# Fitting a Nanobody to a CYTH Domain

Let's begin with a tyrosine. It sits on a strand of our target, a CYTH domain-containing protein from Oscillospiraceae, and the starting nanobody gathers two of its binding loops, CDR1 and CDR2, around it. Nearby, a proline-rich target loop meets CDR3 and the nanobody's framework.

Here is the target: MNSSEPLEIERRFLILRPDTAELDRRCTRVYSMEQTYLLSPPHQTERVRRREGQDGVAFFHTVKIDRTALTRLEQEEAITPEAYEAYLSRRDPMTQTIYKTRYCLPEGPYTFEIDLYPFWPHYAVMEIELPREDAPFRFPHGIRVIRELTGDHRFSNAALSRRIPAENELL

And here is the starting binder: EVQLVESGGGLVQPGGSLTLSCAASGFTFSYRFMAWYRQAPGKKRELVAFIAYNGDTFYMDSVKGRFTISRDNAKNSVYLQMNSLRAEDTAVYYCAAFVGVGGKFSWGQGTLVTVSS

Predicted structure:
Amino acid sequence: MNSSEPLEIERRFLILRPDTAELDRRCTRVYSMEQTYLLSPPHQTERVRRREGQDGVAFFHTVKIDRTALTRLEQEEAITPEAYEAYLSRRDPMTQTIYKTRYCLPEGPYTFEIDLYPFWPHYAVMEIELPREDAPFRFPHGIRVIRELTGDHRFSNAALSRRIPAENELL
Amino acid sequence: EVQLVESGGGLVQPGGSLTLSCAASGFTFSYRFMAWYRQAPGKKRELVAFIAYNGDTFYMDSVKGRFTISRDNAKNSVYLQMNSLRAEDTAVYYCAAFVGVGGKFSWGQGTLVTVSS
Repeated sequence: MNSSEPLEIERRFLILRPDTAELDRRCTRVYSMEQTYLLSPPHQTERVRRREGQDGVAFFHTVKIDRTALTRLEQEEAITPEAYEAYLSRRDPMTQTIYKTRYCLPEGPYTFEIDLYPFWPHYAVMEIELPREDAPFRFPHGIRVIRELTGDHRFSNAALSRRIPAENELL
Repeated sequence: EVQLVESGGGLVQPGGSLTLSCAASGFTFSYRFMAWYRQAPGKKRELVAFIAYNGDTFYMDSVKGRFTISRDNAKNSVYLQMNSLRAEDTAVYYCAAFVGVGGKFSWGQGTLVTVSS
């Protein structure tokens, strides 16, 4: 079976951390996430995720293979809590589990994902998945975009699991 | 209402140690991520360490190996053991909680740590 079918096209932005009361009002979903990275070859990341939201707790295993600055092959499957626990024992010892809160903010035909991290009290990361690399979109109202992070490998969640830049390194 | 009260700050010589404490109330402590942040004069508040509900810990590189965060769910308390203190550790230290789903910060009023000869 061909495991590489879904192509993920994504753009990422550094933003000022939004007021969470505003996010609560505007967002359709909010998740608490724990992402643990496993040993993987270059240009590939493998992780497991615990996601908790209004609908309960779910667990995922994900492999991403980089293609371009904007695009990745992604294979993700739901897994059992037992499989999740087994994967945790295989964590890459050079990494730390990333804890974040993800807000899902609808805007036009798209949903933006805003990730809040405990280690960045003044900034956040906003992501959008696109149907194609040149798809037009507009930033959500009231979001203060600082700069685009797409293709900057220092700011992938996998890279953050190895080293988290201080906030003064983000600008 | 969430309340976080820090204590244990003071003046200490370089190389010394301090233990900070934070007493929490007004939320279900055992289900929340807790953290210590610090703010030095003229700088933005920065994370020092956090501890997840399941006991996982995280430290910024500047304090890794010198500081230890811990929690006592029975006492609704979080602690920061600070060893091998340096002048650069001088700051007001704040206890923080992430209450509710959504990553909201609740802050204490802070406790001053001064590292000086």

Every structure and binding effect we discuss is computed, not measured at the bench. Numbering runs sequentially along each chain, without an antibody scheme. All substitutions are in the binder, and each mutant is built from and compared with the best design so far, the template.

## Aromatic rings in CDR2 and CDR3

Our first mutant combines Phe58Tyr in CDR2 with Phe105Tyr in CDR3, and predicted binding is much weaker. In the template, Phe58 rests against the target's Gln96 and Ile164, and Phe105 against its Arg17 and Pro121. Each ring gains only a hydroxyl, yet the mutant cannot be placed reliably, so we have no new contacts to tell us why. We keep the starting design.

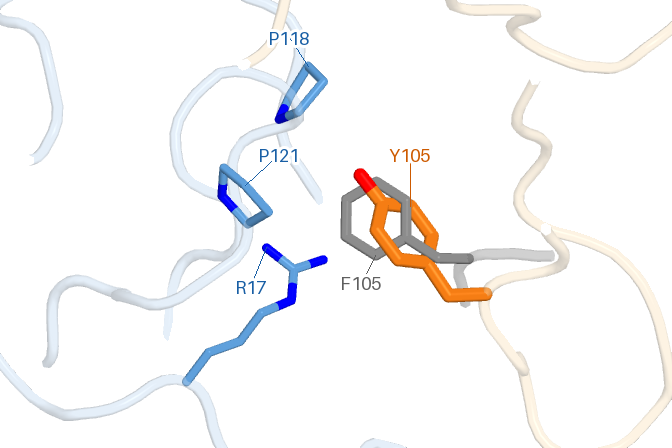
Phe105Tyr is laid onto the earlier pose, with the old side chain gray, the new one orange, and target Arg17, Pro118 and Pro121 blue. The close-ups each come from a single predicted structure, whose polar contacts are dashed; the discussion ignores those that don't recur across predictions.

## The target's strands and neighboring helix

Next we pair Phe33Ile in CDR1 with Gly100Glu in CDR3, and the modelled interaction gets stronger. Isoleucine lies against target Tyr99, as phenylalanine did. Where glycine had no lasting partner, binder Glu100 makes a backbone hydrogen bond to target Thr101. Elsewhere, binder Met60 reaches target Ala166 and binder Phe98 reaches target Tyr117, while binder Val101 loosens from target Val30. Replacing a flexible glycine may steady CDR3, but we cannot credit either substitution alone. Both enter the template.

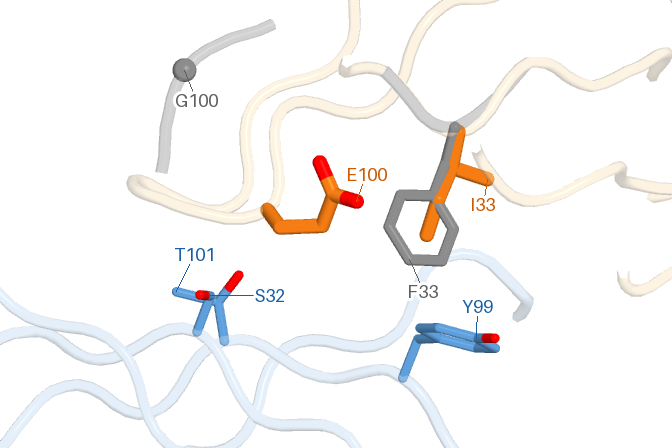
Gly100Glu and Phe33Ile appear with target Ser32, Tyr99 and Thr101, the old binder laid onto the new pose.

Lys104Tyr, in CDR3, is predicted to weaken binding sharply. The lysine touches Thr20 and forms a salt bridge with Asp24, both on a target helix. Tyrosine preserves the Thr20 contact but has no positive charge to offer the aspartate, which probably explains much of the loss. Binder Gly103 also loses its backbone hydrogen bond to target Thr101, and a new bond from binder Asn54 to target Tyr99 does not compensate. Lysine stays.

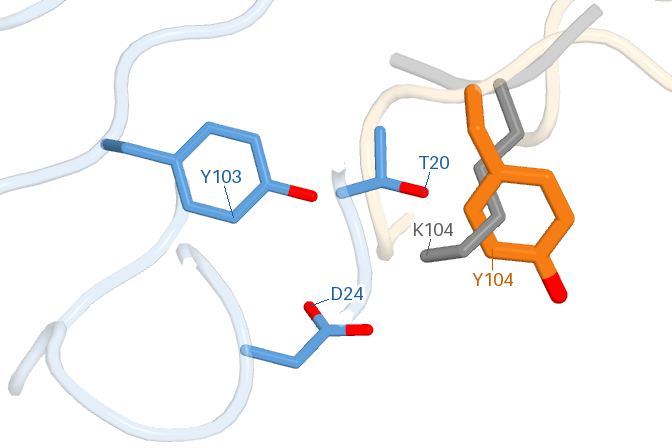
Lys104Tyr is shown with target Thr20, Asp24 and Tyr103.

## CDR3 between strand and loop

With Phe98Trp, also in CDR3, the nanobody is predicted to bind better. Phenylalanine contacts Tyr117 and Pro118 on the target loop. Tryptophan keeps both and extends to Lys100 and Thr101 on the target strand. Its larger double ring seems to span a surface that one ring only partly covers. Trp98 joins the template.

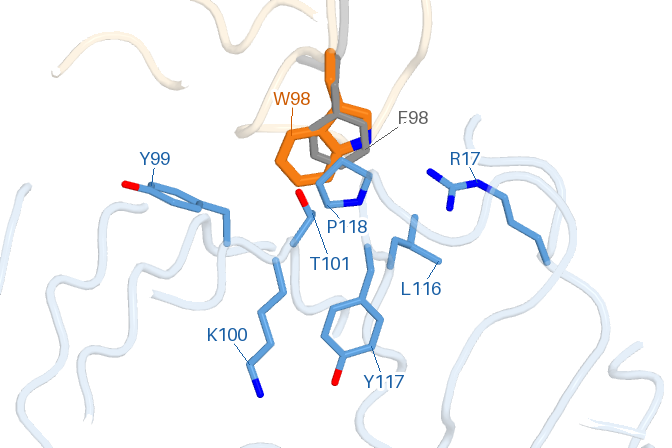
Phe98Trp is shown among target residues including Lys100, Thr101, Tyr117 and Pro118.

At the same position, Trp98Asn makes the modelled interaction far weaker. The short, polar asparagine holds none of tryptophan's contacts with strand or loop, and the binder shifts on the target. That suggests the broad ring helps seat the nanobody, and we retain it.

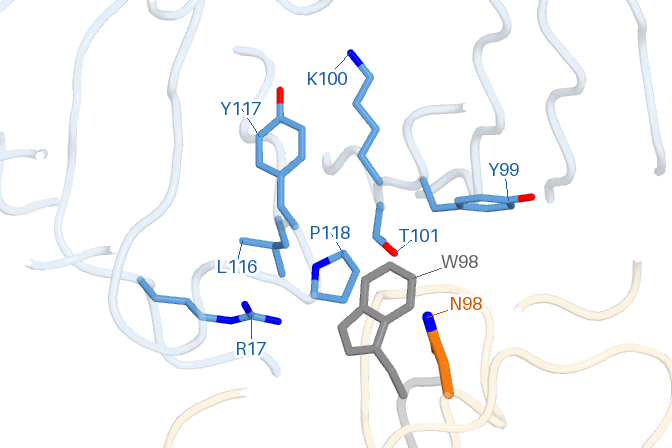
Trp98Asn is shown among target residues including Lys100, Thr101, Tyr117 and Pro118.

## CDR3 along the strands

Val101Thr leaves predicted binding about the same. Valine only grazes the target's Ser32 and Thr101, and the similarly sized threonine does likewise, also brushing its Val30. Binder Phe50 loses contact with target Pro118 at no evident net cost. Such a loosely engaged position may care little about polarity. The template keeps valine.

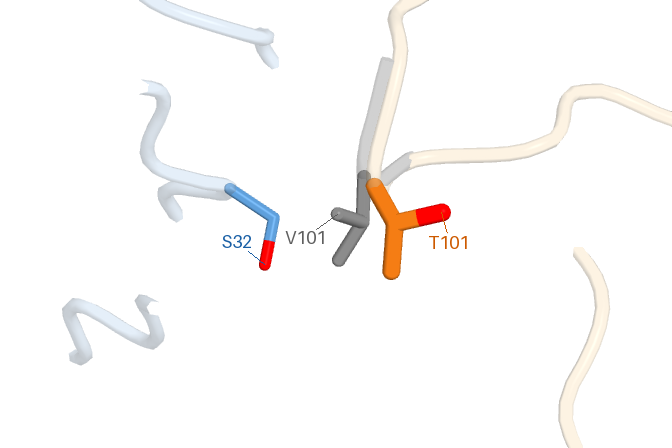
Val101Thr appears beside target Ser32.

One residue along, Gly102Ser is predicted to bind about as well as the template. Both glycine and serine hydrogen-bond to target Tyr103 through the backbone, which may be why adding a small side chain matters so little. The contact between binder Phe50 and target Pro118 again drops out. Serine is not carried forward.

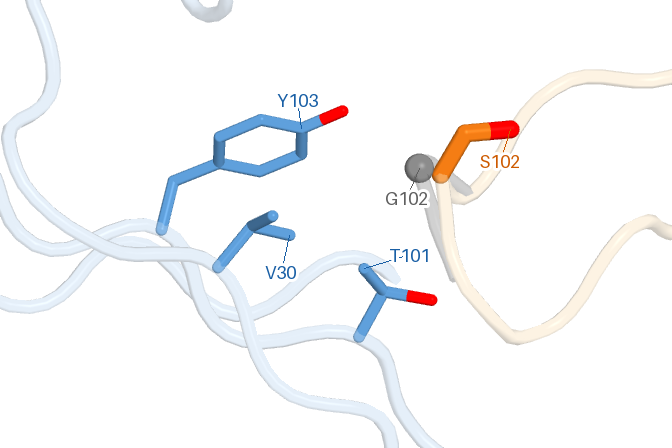
Gly102Ser appears with target Val30, Thr101 and Tyr103.

## Beside the target's arginine and prolines

Now take Phe105Met in CDR3: predicted binding is weaker. In this template, the phenyl ring nestles against target Arg17, Pro118 and Pro121, whereas methionine merely skims the arginine. Binder Phe58 picks up target Phe119, but binder Met60 lets go of target Ala166. Flat aromatic faces suit proline rings and arginine side chains, and a flexible chain is apparently a poor replacement.

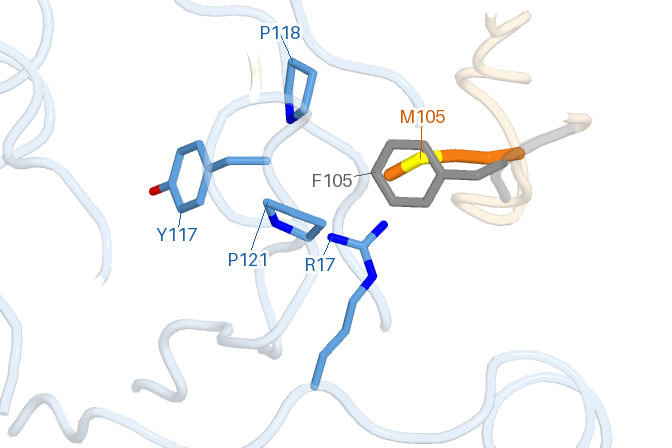
Phe105Met is shown with target Arg17, Tyr117, Pro118 and Pro121.

From the same template, Phe105Leu is predicted to bind far worse. Leucine keeps no steady contact with the ring's former partners. We see the same gain at binder Phe58 and loss at Met60, and binder Glu100 now approaches target Glu52, bringing like charges together. Hydrophobicity alone seems insufficient here, so phenylalanine remains.

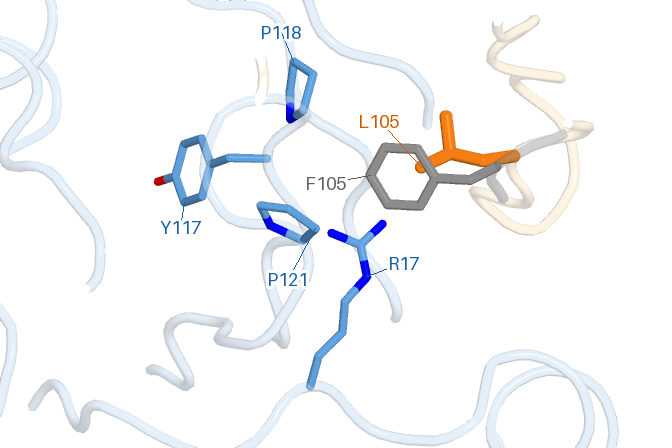
Phe105Leu is shown with target Arg17, Tyr117, Pro118 and Pro121.

## Around the target's Tyr99 and the interface rim

Ala52Asp, in CDR2, is predicted to weaken binding. Alanine sits against target Tyr99, and aspartate keeps that contact while adding a hydrogen bond. But consider the neighbors. Binder Asp56 loses its own bond to that tyrosine, and binder Phe50 and Tyr53 lose their packing against target Pro118 and Glu34, respectively. The larger, charged residue appears to gain its bond by disturbing its surroundings. We keep alanine.

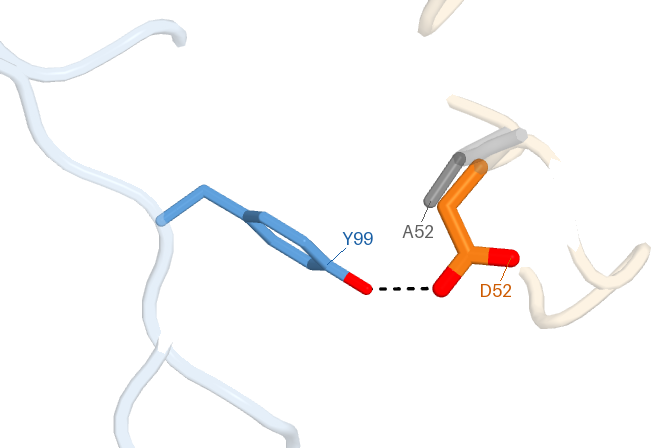
Ala52Asp appears beside target Tyr99.

Back in CDR3, Val101Gln leaves the modelled interaction essentially unchanged. Valine's glancing contacts with target Ser32 and Thr101 give way to equally light ones with target Val30, Ser32, Glu52 and Gly53. Glutamine reaches farther but, like threonine, finds no firm partner. The template stands.

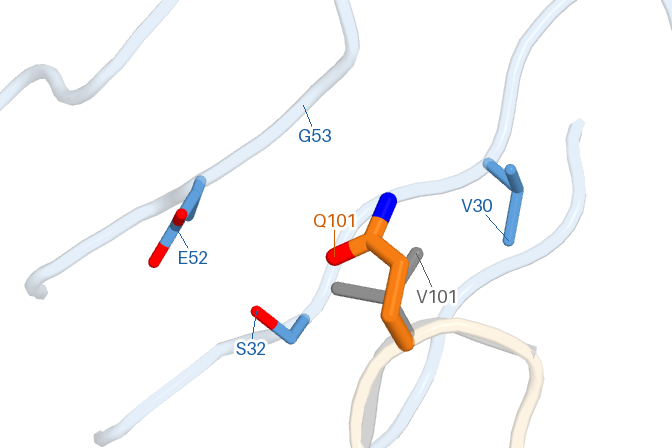
Val101Gln appears with target Val30, Ser32, Glu52 and Gly53.

With Thr57Leu in CDR2, predicted binding hardly moves. Either side chain just brushes target Gln96, although binder Asp56 now also leans against target Tyr99. The added hydrophobic surface presumably has little to bury itself against, and threonine stays.

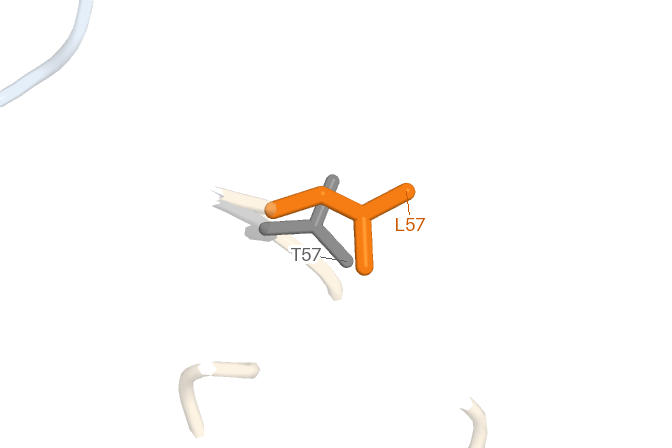
Thr57Leu is shown alone, with no target residue close enough to draw.

Combine Ala52Leu and Asn54Val, both in CDR2, and the modelled interaction gets much weaker. In the template, the alanine lies against target Tyr99 and the asparagine only just reaches it. The mutant has no dependable bound arrangement to inspect. Crowding at position 52 would fit the aspartate result too, but Asn54Val could also be responsible. Neither is kept.

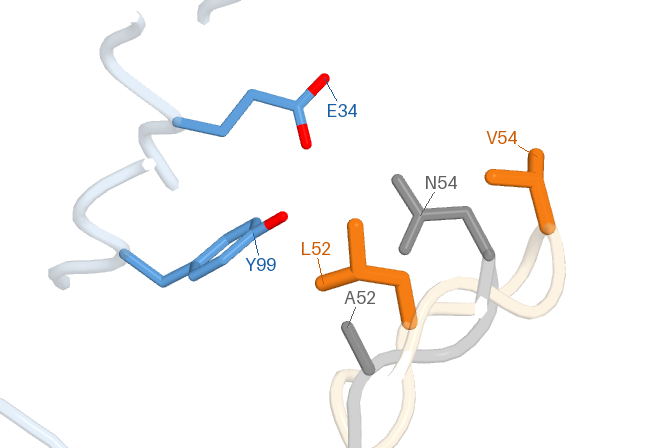
Ala52Leu and Asn54Val are shown with target Glu34 and Tyr99.

## CDR3 and the proline-rich loop

Trp98Gln is predicted to bind worse. Tryptophan's broad contact with strand and loop shrinks to faint touches on target Ser32 and Thr101. Binder Leu47, Phe58 and Val101 gain contacts with target Pro118, Phe119 and Glu52, respectively. Against that, binder Asp61 loses its salt bridge to target Arg163, binder Gly103 its backbone bond to target Arg17, and binder Met60 its contact with target Ala166. As with asparagine, an amide seems unable to replace the ring, so tryptophan stays.

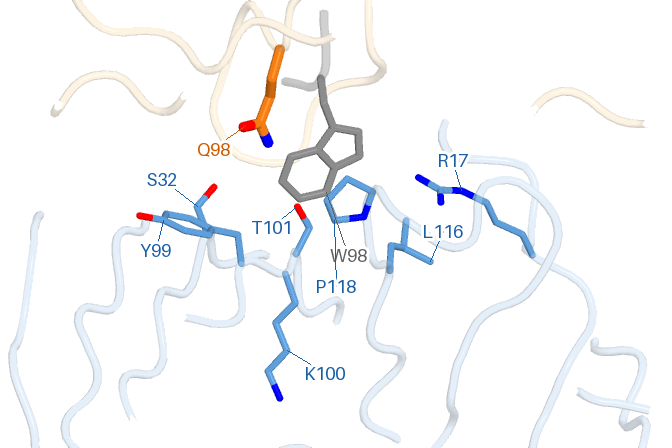
Trp98Gln is shown among target residues including Ser32, Lys100, Thr101 and Pro118.

Gly102Ser together with Phe105Tyr makes little difference to predicted binding. Serine preserves the backbone bond to target Tyr103. Tyrosine still lies against target Arg17 and Pro121, and trades packing with Pro118 for a hydrogen bond to that residue's backbone. This supports a preference for an aromatic ring at 105. It also casts suspicion on Phe58Tyr in our first mutant, though the template has changed since then. Neither substitution is adopted.

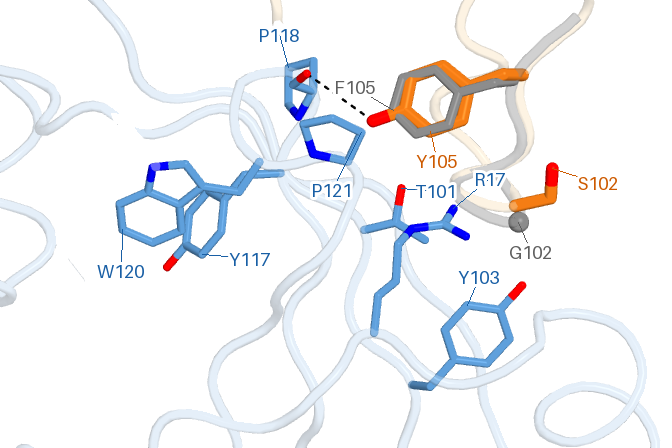
Phe105Tyr and Gly102Ser appear with target residues including Arg17, Tyr103, Pro118 and Pro121.

## CDR1 against the target's Tyr99

With Ile33Ala, predicted binding is far weaker. Isoleucine presses against target Tyr99, while alanine makes no lasting target contact. Since phenylalanine also reached the tyrosine, the likely requirement is enough nonpolar bulk to cross the gap. We keep isoleucine.

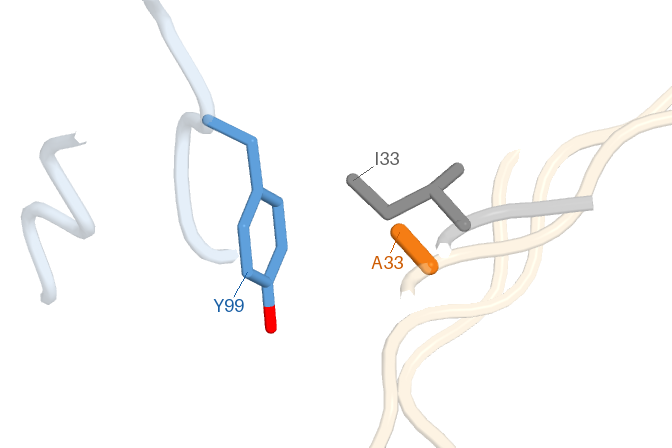
Ile33Ala appears beside target Tyr99.

## The whole interface

The best design carries Phe33Ile, Phe98Trp and Gly100Glu. It is predicted to bind far better than the starting nanobody, with a confidently modelled interface.

Here is its sequence: EVQLVESGGGLVQPGGSLTLSCAASGFTFSYRIMAWYRQAPGKKRELVAFIAYNGDTFYMDSVKGRFTISRDNAKNSVYLQMNSLRAEDTAVYYCAAWVEVGGKFSWGQGTLVTVSS

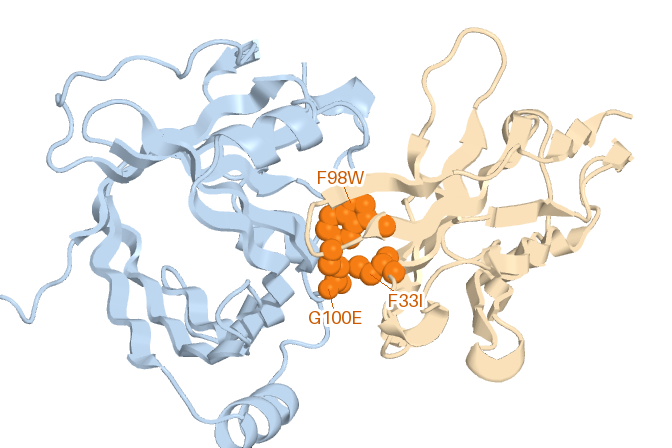
The final complex shows the target in pale blue and the binder in pale orange, with the side chains changed from the start as orange spheres.

So what does this target want? The predictions favor aromatic faces against its proline-rich loop: tryptophan at binder position 98, reaching across to the strand, and phenylalanine or tyrosine at 105. Around target Tyr99, they favor a substantial hydrophobic residue at binder position 33 and probably a small one at 52. At binder position 104, they favor a positive charge facing target Asp24.

Binder Glu100 contributes a backbone bond, but its side chain lies near the like-charged target Glu34, so its charge is not shown to help. Binder positions 57, 101 and 102 accept the substitutions tried without predicted gain. What the predictions advise against is trading the CDR3 rings for amides or nonaromatic chains, trimming position 33 to alanine, removing the lysine's salt bridge, or adding bulk or negative charge at position 52, beside the target's tyrosine.